The target is the bacterial large ribosomal subunit protein uL23.

Target sequence: MKLMAYDIIVRPVITEKSSRMMEMNKYTFEVHPQANKSEILHAVETVFKVKVQSVHTAKVHSKPKRMGMAVGKSRAWKKAIVTVADGQKIEFFEGAGA

Starting minibinder sequence: ESVLNVMLYVAFRLRRIAARRGYSDAEIREIMRELARFYRRLEARPLSDAERRRRAERLEREMERARARSYEEFLRRLRREIERLLRQ

Computed backbone of the complex, before any changes:
Amino acid sequence: MKLMAYDIIVRPVITEKSSRMMEMNKYTFEVHPQANKSEILHAVETVFKVKVQSVHTAKVHSKPKRMGMAVGKSRAWKKAIVTVADGQKIEFFEGAGA
Amino acid sequence: ESVLNVMLYVAFRLRRIAARRGYSDAEIREIMRELARFYRRLEARPLSDAERRRRAERLEREMERARARSYEEFLRRLRREIERLLRQ
């Protein structure tokens, strides 16, 4: 199956830790589990028009949760921490006037 | 789950839909701009965070159901639904 850039980047992950990392040009995303570092790098550069210096990936293991009612996805997922070139930033709402 | 995270989930879902429909980068940027405005206006209203999240999720569901035949129709429906959700 051919993965498009928008298939590779599932969503940004915003936590207190990831927000602090953004001050260091590091951005955290949930990514497609089959995407490798090179595919993630290219997808981020394509979608956000930035230059990526490095990509670190990790799997986040699923844990039992109360599942029945939620639209939530309490399942294993792949995390990517992407370091962007100095002087560049990723804006998740592109052109939002903020 | 914070309101911001829900809005980002919603925004990236709609971004993916727009990209799969072949909308241009400029058109997708306008959609994202509308979603950013929605988030800021939603945050400004005297609502609980639970209610803010529910309205964001409702926007996603309504736009996923919409059978827009063009970018212009999609954007028009997006704006309408946003105004409807802010008036509640």

All structures and outcomes here are computed, not measured, with each effect judged by comparing predicted interfaces.

The first variant changes the binder from L to T at position 8 and M to W at position 32. In the starting design, our initial reference, L8 on helix 1 rests against target P12, I14, F92 and F93, while M32 on helix 2 grazes the two phenylalanines. The variant comes out far behind in the prediction, with no reliable placement on the target. Threonine may be too small and polar for this hydrophobic patch, or tryptophan too bulky; the two effects cannot be separated.

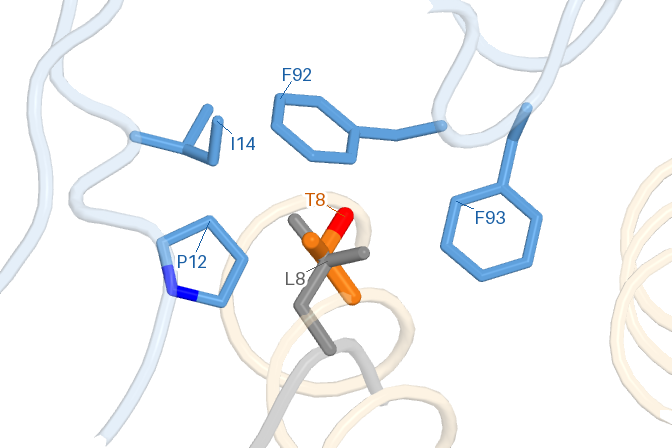
L to T at binder position 8, with the old side chain gray, the new one orange, and target P12, I14, F92 and F93 blue. Dashes in these pictures mark polar contacts in a single prediction; the discussion ignores those that don't recur across predictions.

Next consider R to S at position 16, where the binder's arginine lies against target Y6 and forms a salt bridge with target D7. The prediction puts this variant behind the reference. Serine only brushes those residues, probably because it lacks both the reach to cover the ring and the charge to pair with the aspartate.

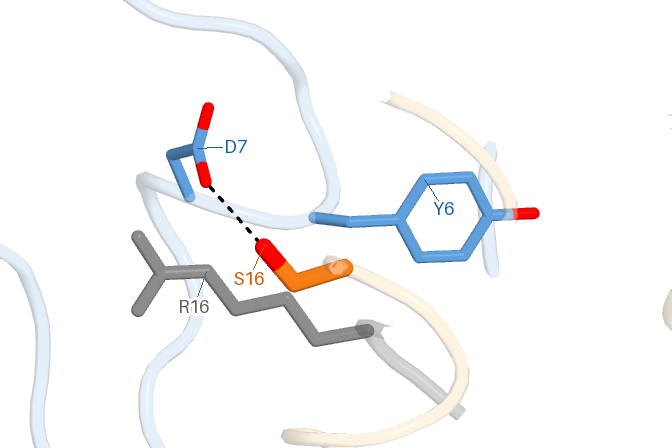
R to S at position 16, beside target Y6 and D7.

Another variant combines N to Q at position 5 with R to N at position 16. Binder N5 touches target I14 and hydrogen bonds to its backbone, while R16 engages target Y6 and D7. This pair falls far behind, and its placement is too uncertain to read contacts from. Given the serine result, losing the arginine plausibly contributes, though the glutamine may add a cost.

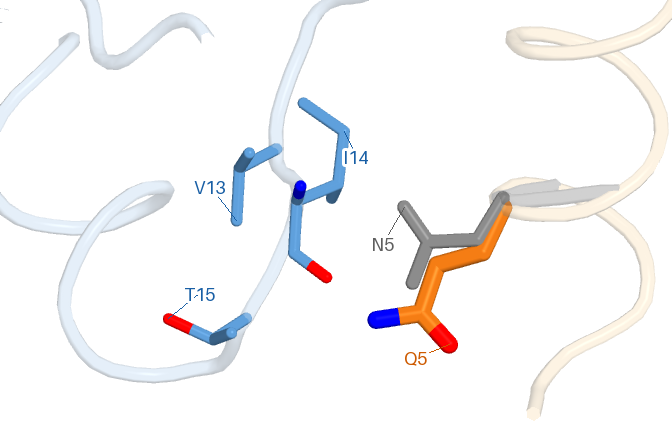
N to Q at position 5, with the variant laid onto the reference pose near target V13, I14 and T15.

On helix 2, R to T at position 33 replaces an arginine that only skims target E94 and A96. The variant comes out level with the reference. Threonine keeps a faint contact with target A96, and binder N5 stops packing against target I14. The arginine seems to contribute little here.

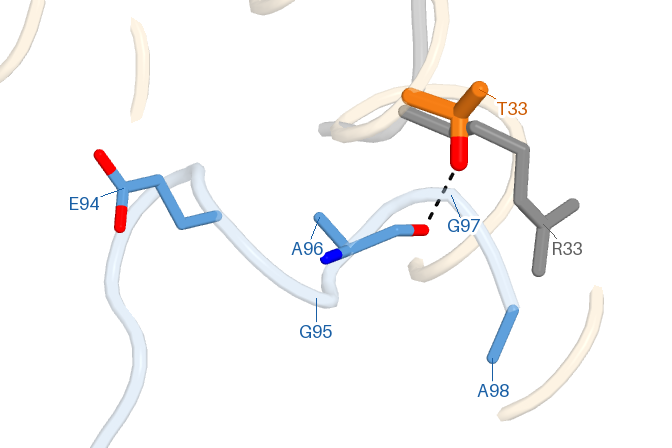
R to T at position 33, with the target stretch from E94 to A98.

Now take E to S at position 1 with A to V at position 19. Binder E1, just before helix 1, makes a salt bridge with target R11, and binder A19 sits against target Y6. In the prediction, the pair comes out behind. Valine still meets Y6, but serine has no lasting partner. Binder F12 gains target V10, while binder L4, N5 and L8 lose contacts at target I14 or P12. The missing salt bridge could be responsible, as could a bulkier valine nudging the helix.

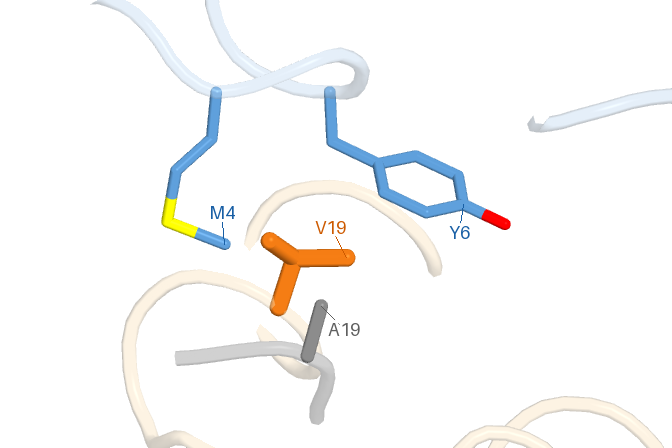
A to V at position 19, near target M4 and Y6.

The next mutations are A to I at position 11 and F to A at position 12. Binder A11 touches target F93, and binder F12 nestles among target I9, R11, P12, F48 and F92. The variant lands far behind, without a trustworthy pose. Removing so well surrounded a ring probably empties the center of the interface, although isoleucine might also crowd target F93.

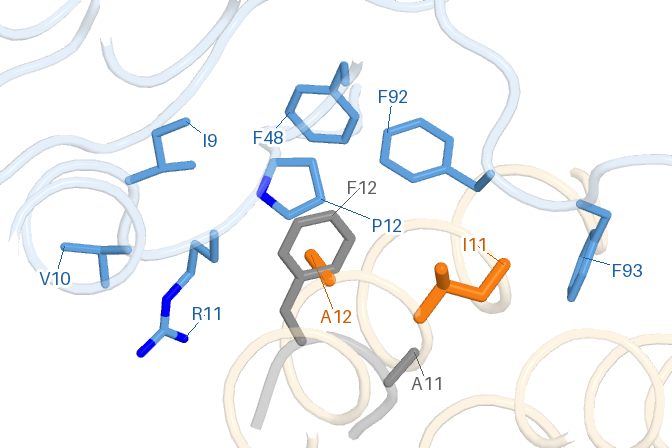
F to A at position 12 and A to I at position 11, with target residues including I9, P12, F48, F92 and F93.

Back on helix 2, R to H at position 29 accompanies R to Y at position 33. Both arginines lightly touch target E94, and R33 also grazes target A96. This variant comes out behind. Histidine makes no persistent contact, tyrosine settles against target G95, and binder L4 loses target I14. Since position 33 has already tolerated losing its arginine, the cost may lie in the tyrosine's bulk or in removing both positive charges near E94.

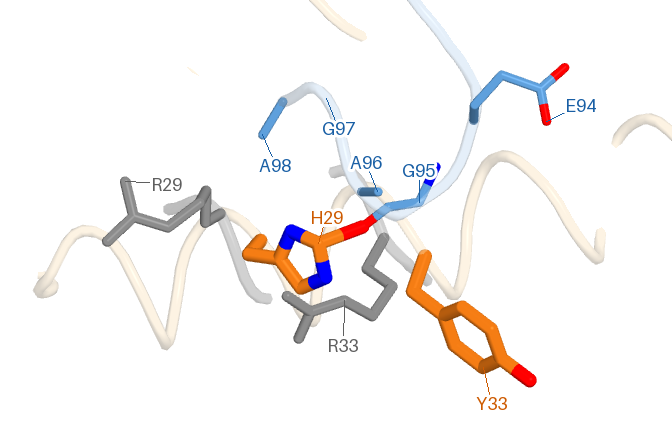
R to Y at position 33 and R to H at position 29, alongside target E94 through A98.

A further variant pairs R to S at position 33 with L to Q at position 35. The arginine brushes target E94 and A96, and the leucine leans on target F93. The prediction is essentially unchanged. Serine skims target G95, glutamine has no stable partner, and binder I28 picks up target Y6. The leucine contact appears dispensable, or else the new contact offsets its loss. Neither mutation is kept.

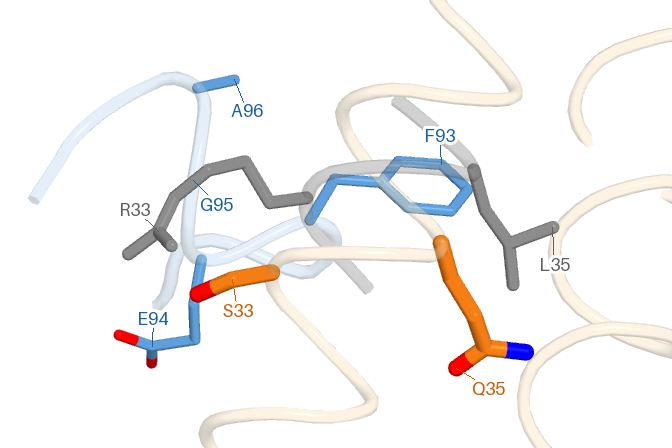
R to S at position 33 and L to Q at position 35, with target F93 through A96.

Consider A to G at position 36, which removes a helix 2 methyl group resting on target F93. The variant comes out ahead in the prediction and becomes the reference. Glycine only grazes target F93 and A96, but binder M32 now lies against target E94. Although glycine usually destabilizes a helix, here the space it leaves may let the target's loop settle more comfortably.

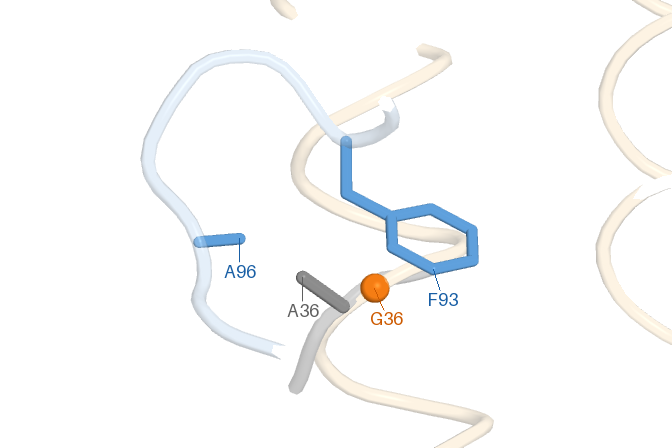
A to G at position 36, next to target F93 and A96.

With G36 in place, the next variant carries I to V at position 28 and R to E at position 29. In this reference, I28 just reaches target Y6, and R29 rests on target E94. The prediction places the pair far behind. Neither new residue holds a contact, and binder M32 and R33 lose target E94 and A96 respectively, though binder F12 gains target Y6. Repulsion between the new glutamate and target E94 is a likely cause, but the valine's share is unknown.

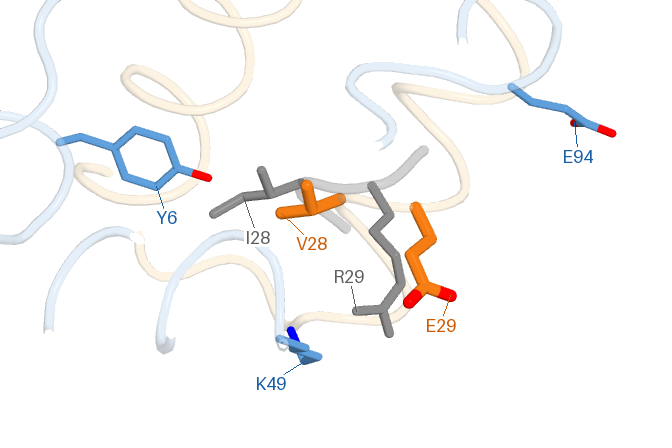
R to E at position 29 and I to V at position 28, with target Y6, K49 and E94.

R to K at position 16 exchanges one positive side chain for another, at a site that now only brushes target Y6 and D7. The variant comes out about even and is not carried forward. Lysine lies along target Y6 and hydrogen bonds to the backbone of target V10. The binder also shifts, trading contacts: its L4 moves from target I14 to F93, and its Y9 replaces N5 in bonding to the I14 backbone. Set beside serine, this suggests that a long, positive side chain is what matters.

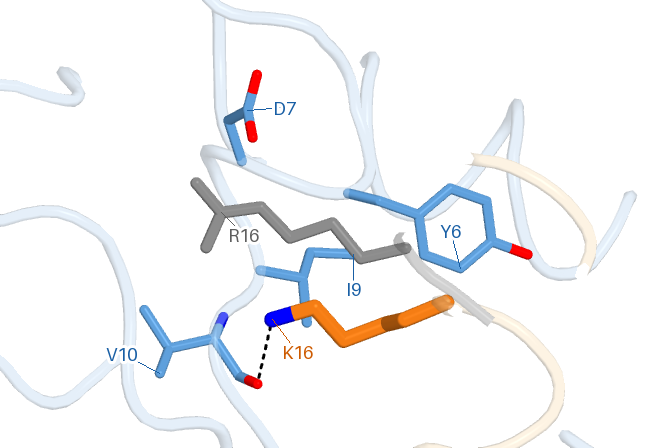
R to K at position 16, among target Y6, D7, I9 and V10.

Now L to I at position 8 comes with I to A at position 82. Binder L8 contacts target P12, I14, F92 and F93, whereas I82 on helix 4 has no regular contact with the target. This variant comes out ahead, and both mutations enter the reference. In a shifted pose, I8 keeps all of leucine's partners except F93. Binder L4 leaves target I14 for F93 and A96, binder Y9 moves from target R11 to P12, and binder N5 loses its backbone hydrogen bond. Isoleucine may fit the patch better by staying hydrophobic while branching differently, though an indirect effect of A82 remains possible.

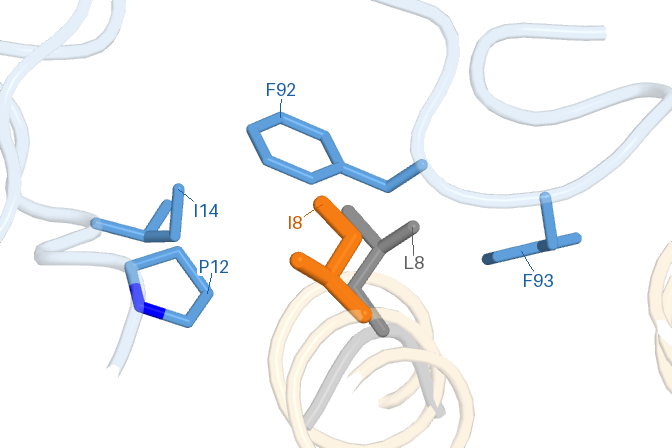
L to I at position 8, with the old binder laid onto the new pose beside target P12, I14, F92 and F93.

R to Y at position 40 alters a helix 2 residue in glancing contact with target E94 and G95. The result falls behind the reference. Tyrosine finds no lasting partner, and binder L4 loses target A96. A positive charge near E94 may help, but such light contacts do not fully explain the outcome.

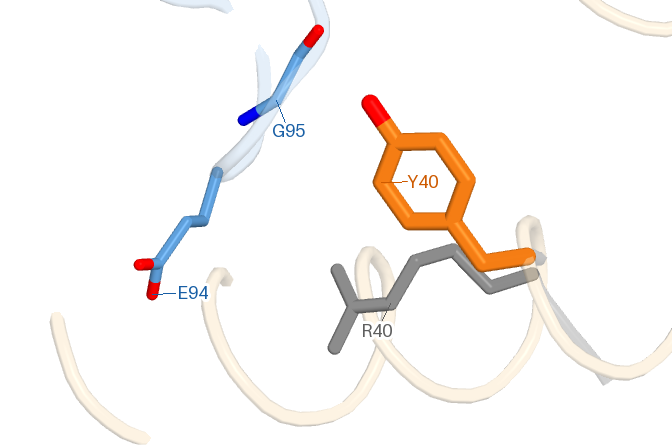
R to Y at position 40, near target E94 and G95.

Take Y to L at position 9 with R to N at position 33. Binder Y9 covers target P12 and I14 and hydrogen bonds to the I14 backbone, while R33 now forms a salt bridge with target E94. The variant finishes level in the prediction, so the reference stands. Leucine still touches P12 and asparagine still touches E94, suggesting that neither lost polar interaction is essential.

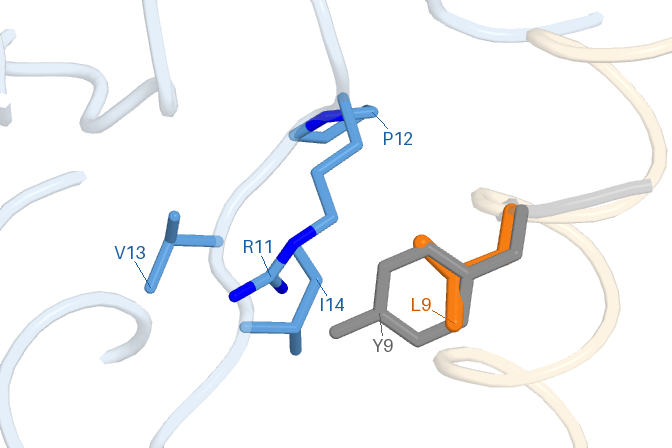
Y to L at position 9, facing target R11 through I14.

Another variant makes Y to Q at position 9 and Y to F at position 71. Binder Y9 again starts against target P12 and I14, and Y71 on helix 4 has no consistent target contact. The pair comes out ahead and becomes the reference. Glutamine hydrogen bonds to the backbone of target P12, F71 stays out of contact, and binder L4 loses target A96. A flexible amide may suit this exposed backbone, although its effect is not isolated from that of F71.

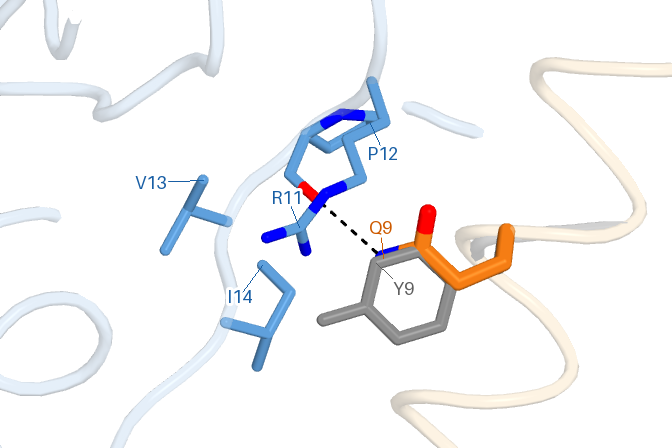
Y to Q at position 9, facing target R11 through I14.

Next come R to Y at position 15 and G to L at position 36. Binder R15 lies against target Y6 and F48 and hydrogen bonds to the backbones of target V47 and F92; binder G36 skims target F93 and E94. The prediction leaves this variant far behind, with no dependable pose. Tyrosine probably cannot bridge both backbone sites, and leucine may fill space that the target's loop needs. Either could account for the loss.

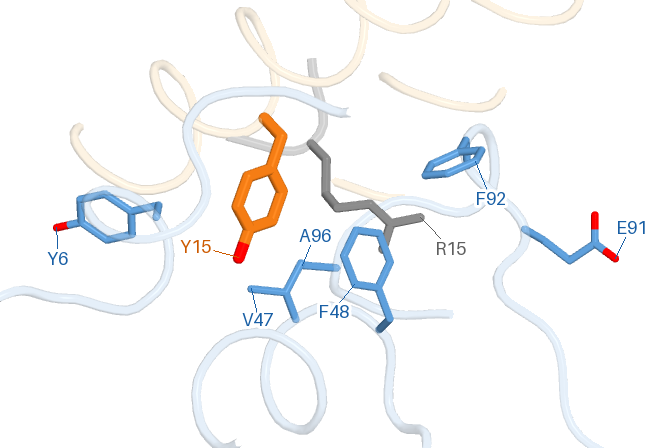
R to Y at position 15, with target residues including Y6, V47, F48 and F92.

On helix 1, I to V at position 8 is paired with F to L at position 12. Binder I8 meets target P12, I14 and F92, and binder F12 spans target Y6, I9, R11, P12 and F48. This variant comes out far behind. Valine keeps the same partners, but leucine no longer reaches Y6 or I9. Binder L4 loses target F93, and binder Q9 and R16 lose their hydrogen bonds to target P12 and I9. The contacts point toward the missing ring, though both side chains shrink together.

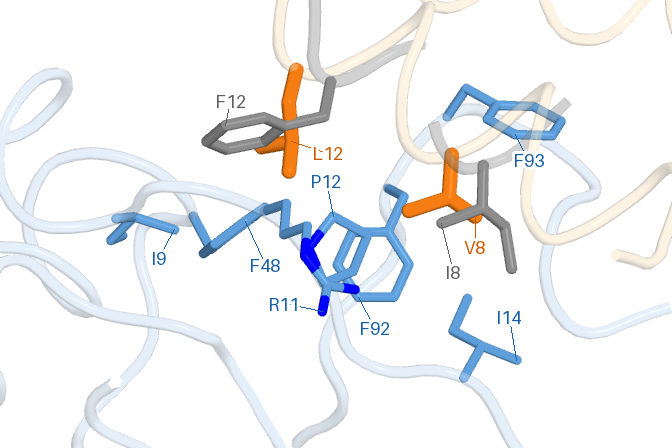
F to L at position 12 and I to V at position 8, with target residues including I9, P12, I14, F48 and F92.

The best design overall therefore carries L to I at position 8, Y to Q at position 9, A to G at position 36, Y to F at position 71 and I to A at position 82. It comes out far ahead of the start, with a confidently predicted interface.

Final sequence: ESVLNVMIQVAFRLRRIAARRGYSDAEIREIMRELGRFYRRLEARPLSDAERRRRAERLEREMERARARSFEEFLRRLRREAERLLRQ

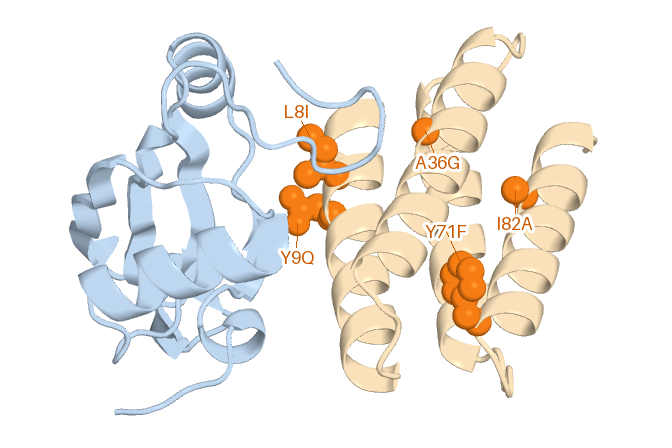
The final complex, with the target pale blue, the binder pale orange, and side chains that differ from the start as orange spheres.

Against this target, the predictions favor a hydrophobic face on helix 1, bordered by side chains that bond to the target's backbone. At its center, binder position 12 holds an aromatic ring among target Y6, I9, P12 and F48, and position 8 a sizeable aliphatic residue, such as isoleucine, against target P12, I14 and F92. Around them, the favored design has arginine at 15, a long positive residue at 16 and glutamine at 9. Binder L4, M7, A11, M32 and Y39 surround target F93, and binder D25 pairs with target K49.

On helix 2, the predictions favor glycine at 36 and keeping arginine at 29 and 40, near target E94, while position 33 accepts small polar residues. They disfavor serine at 16 and tyrosine at 40. On the weaker evidence of paired mutations, they also argue against shrinking positions 8 and 12, replacing R15, putting a negative charge at 29, or adding bulk at 36.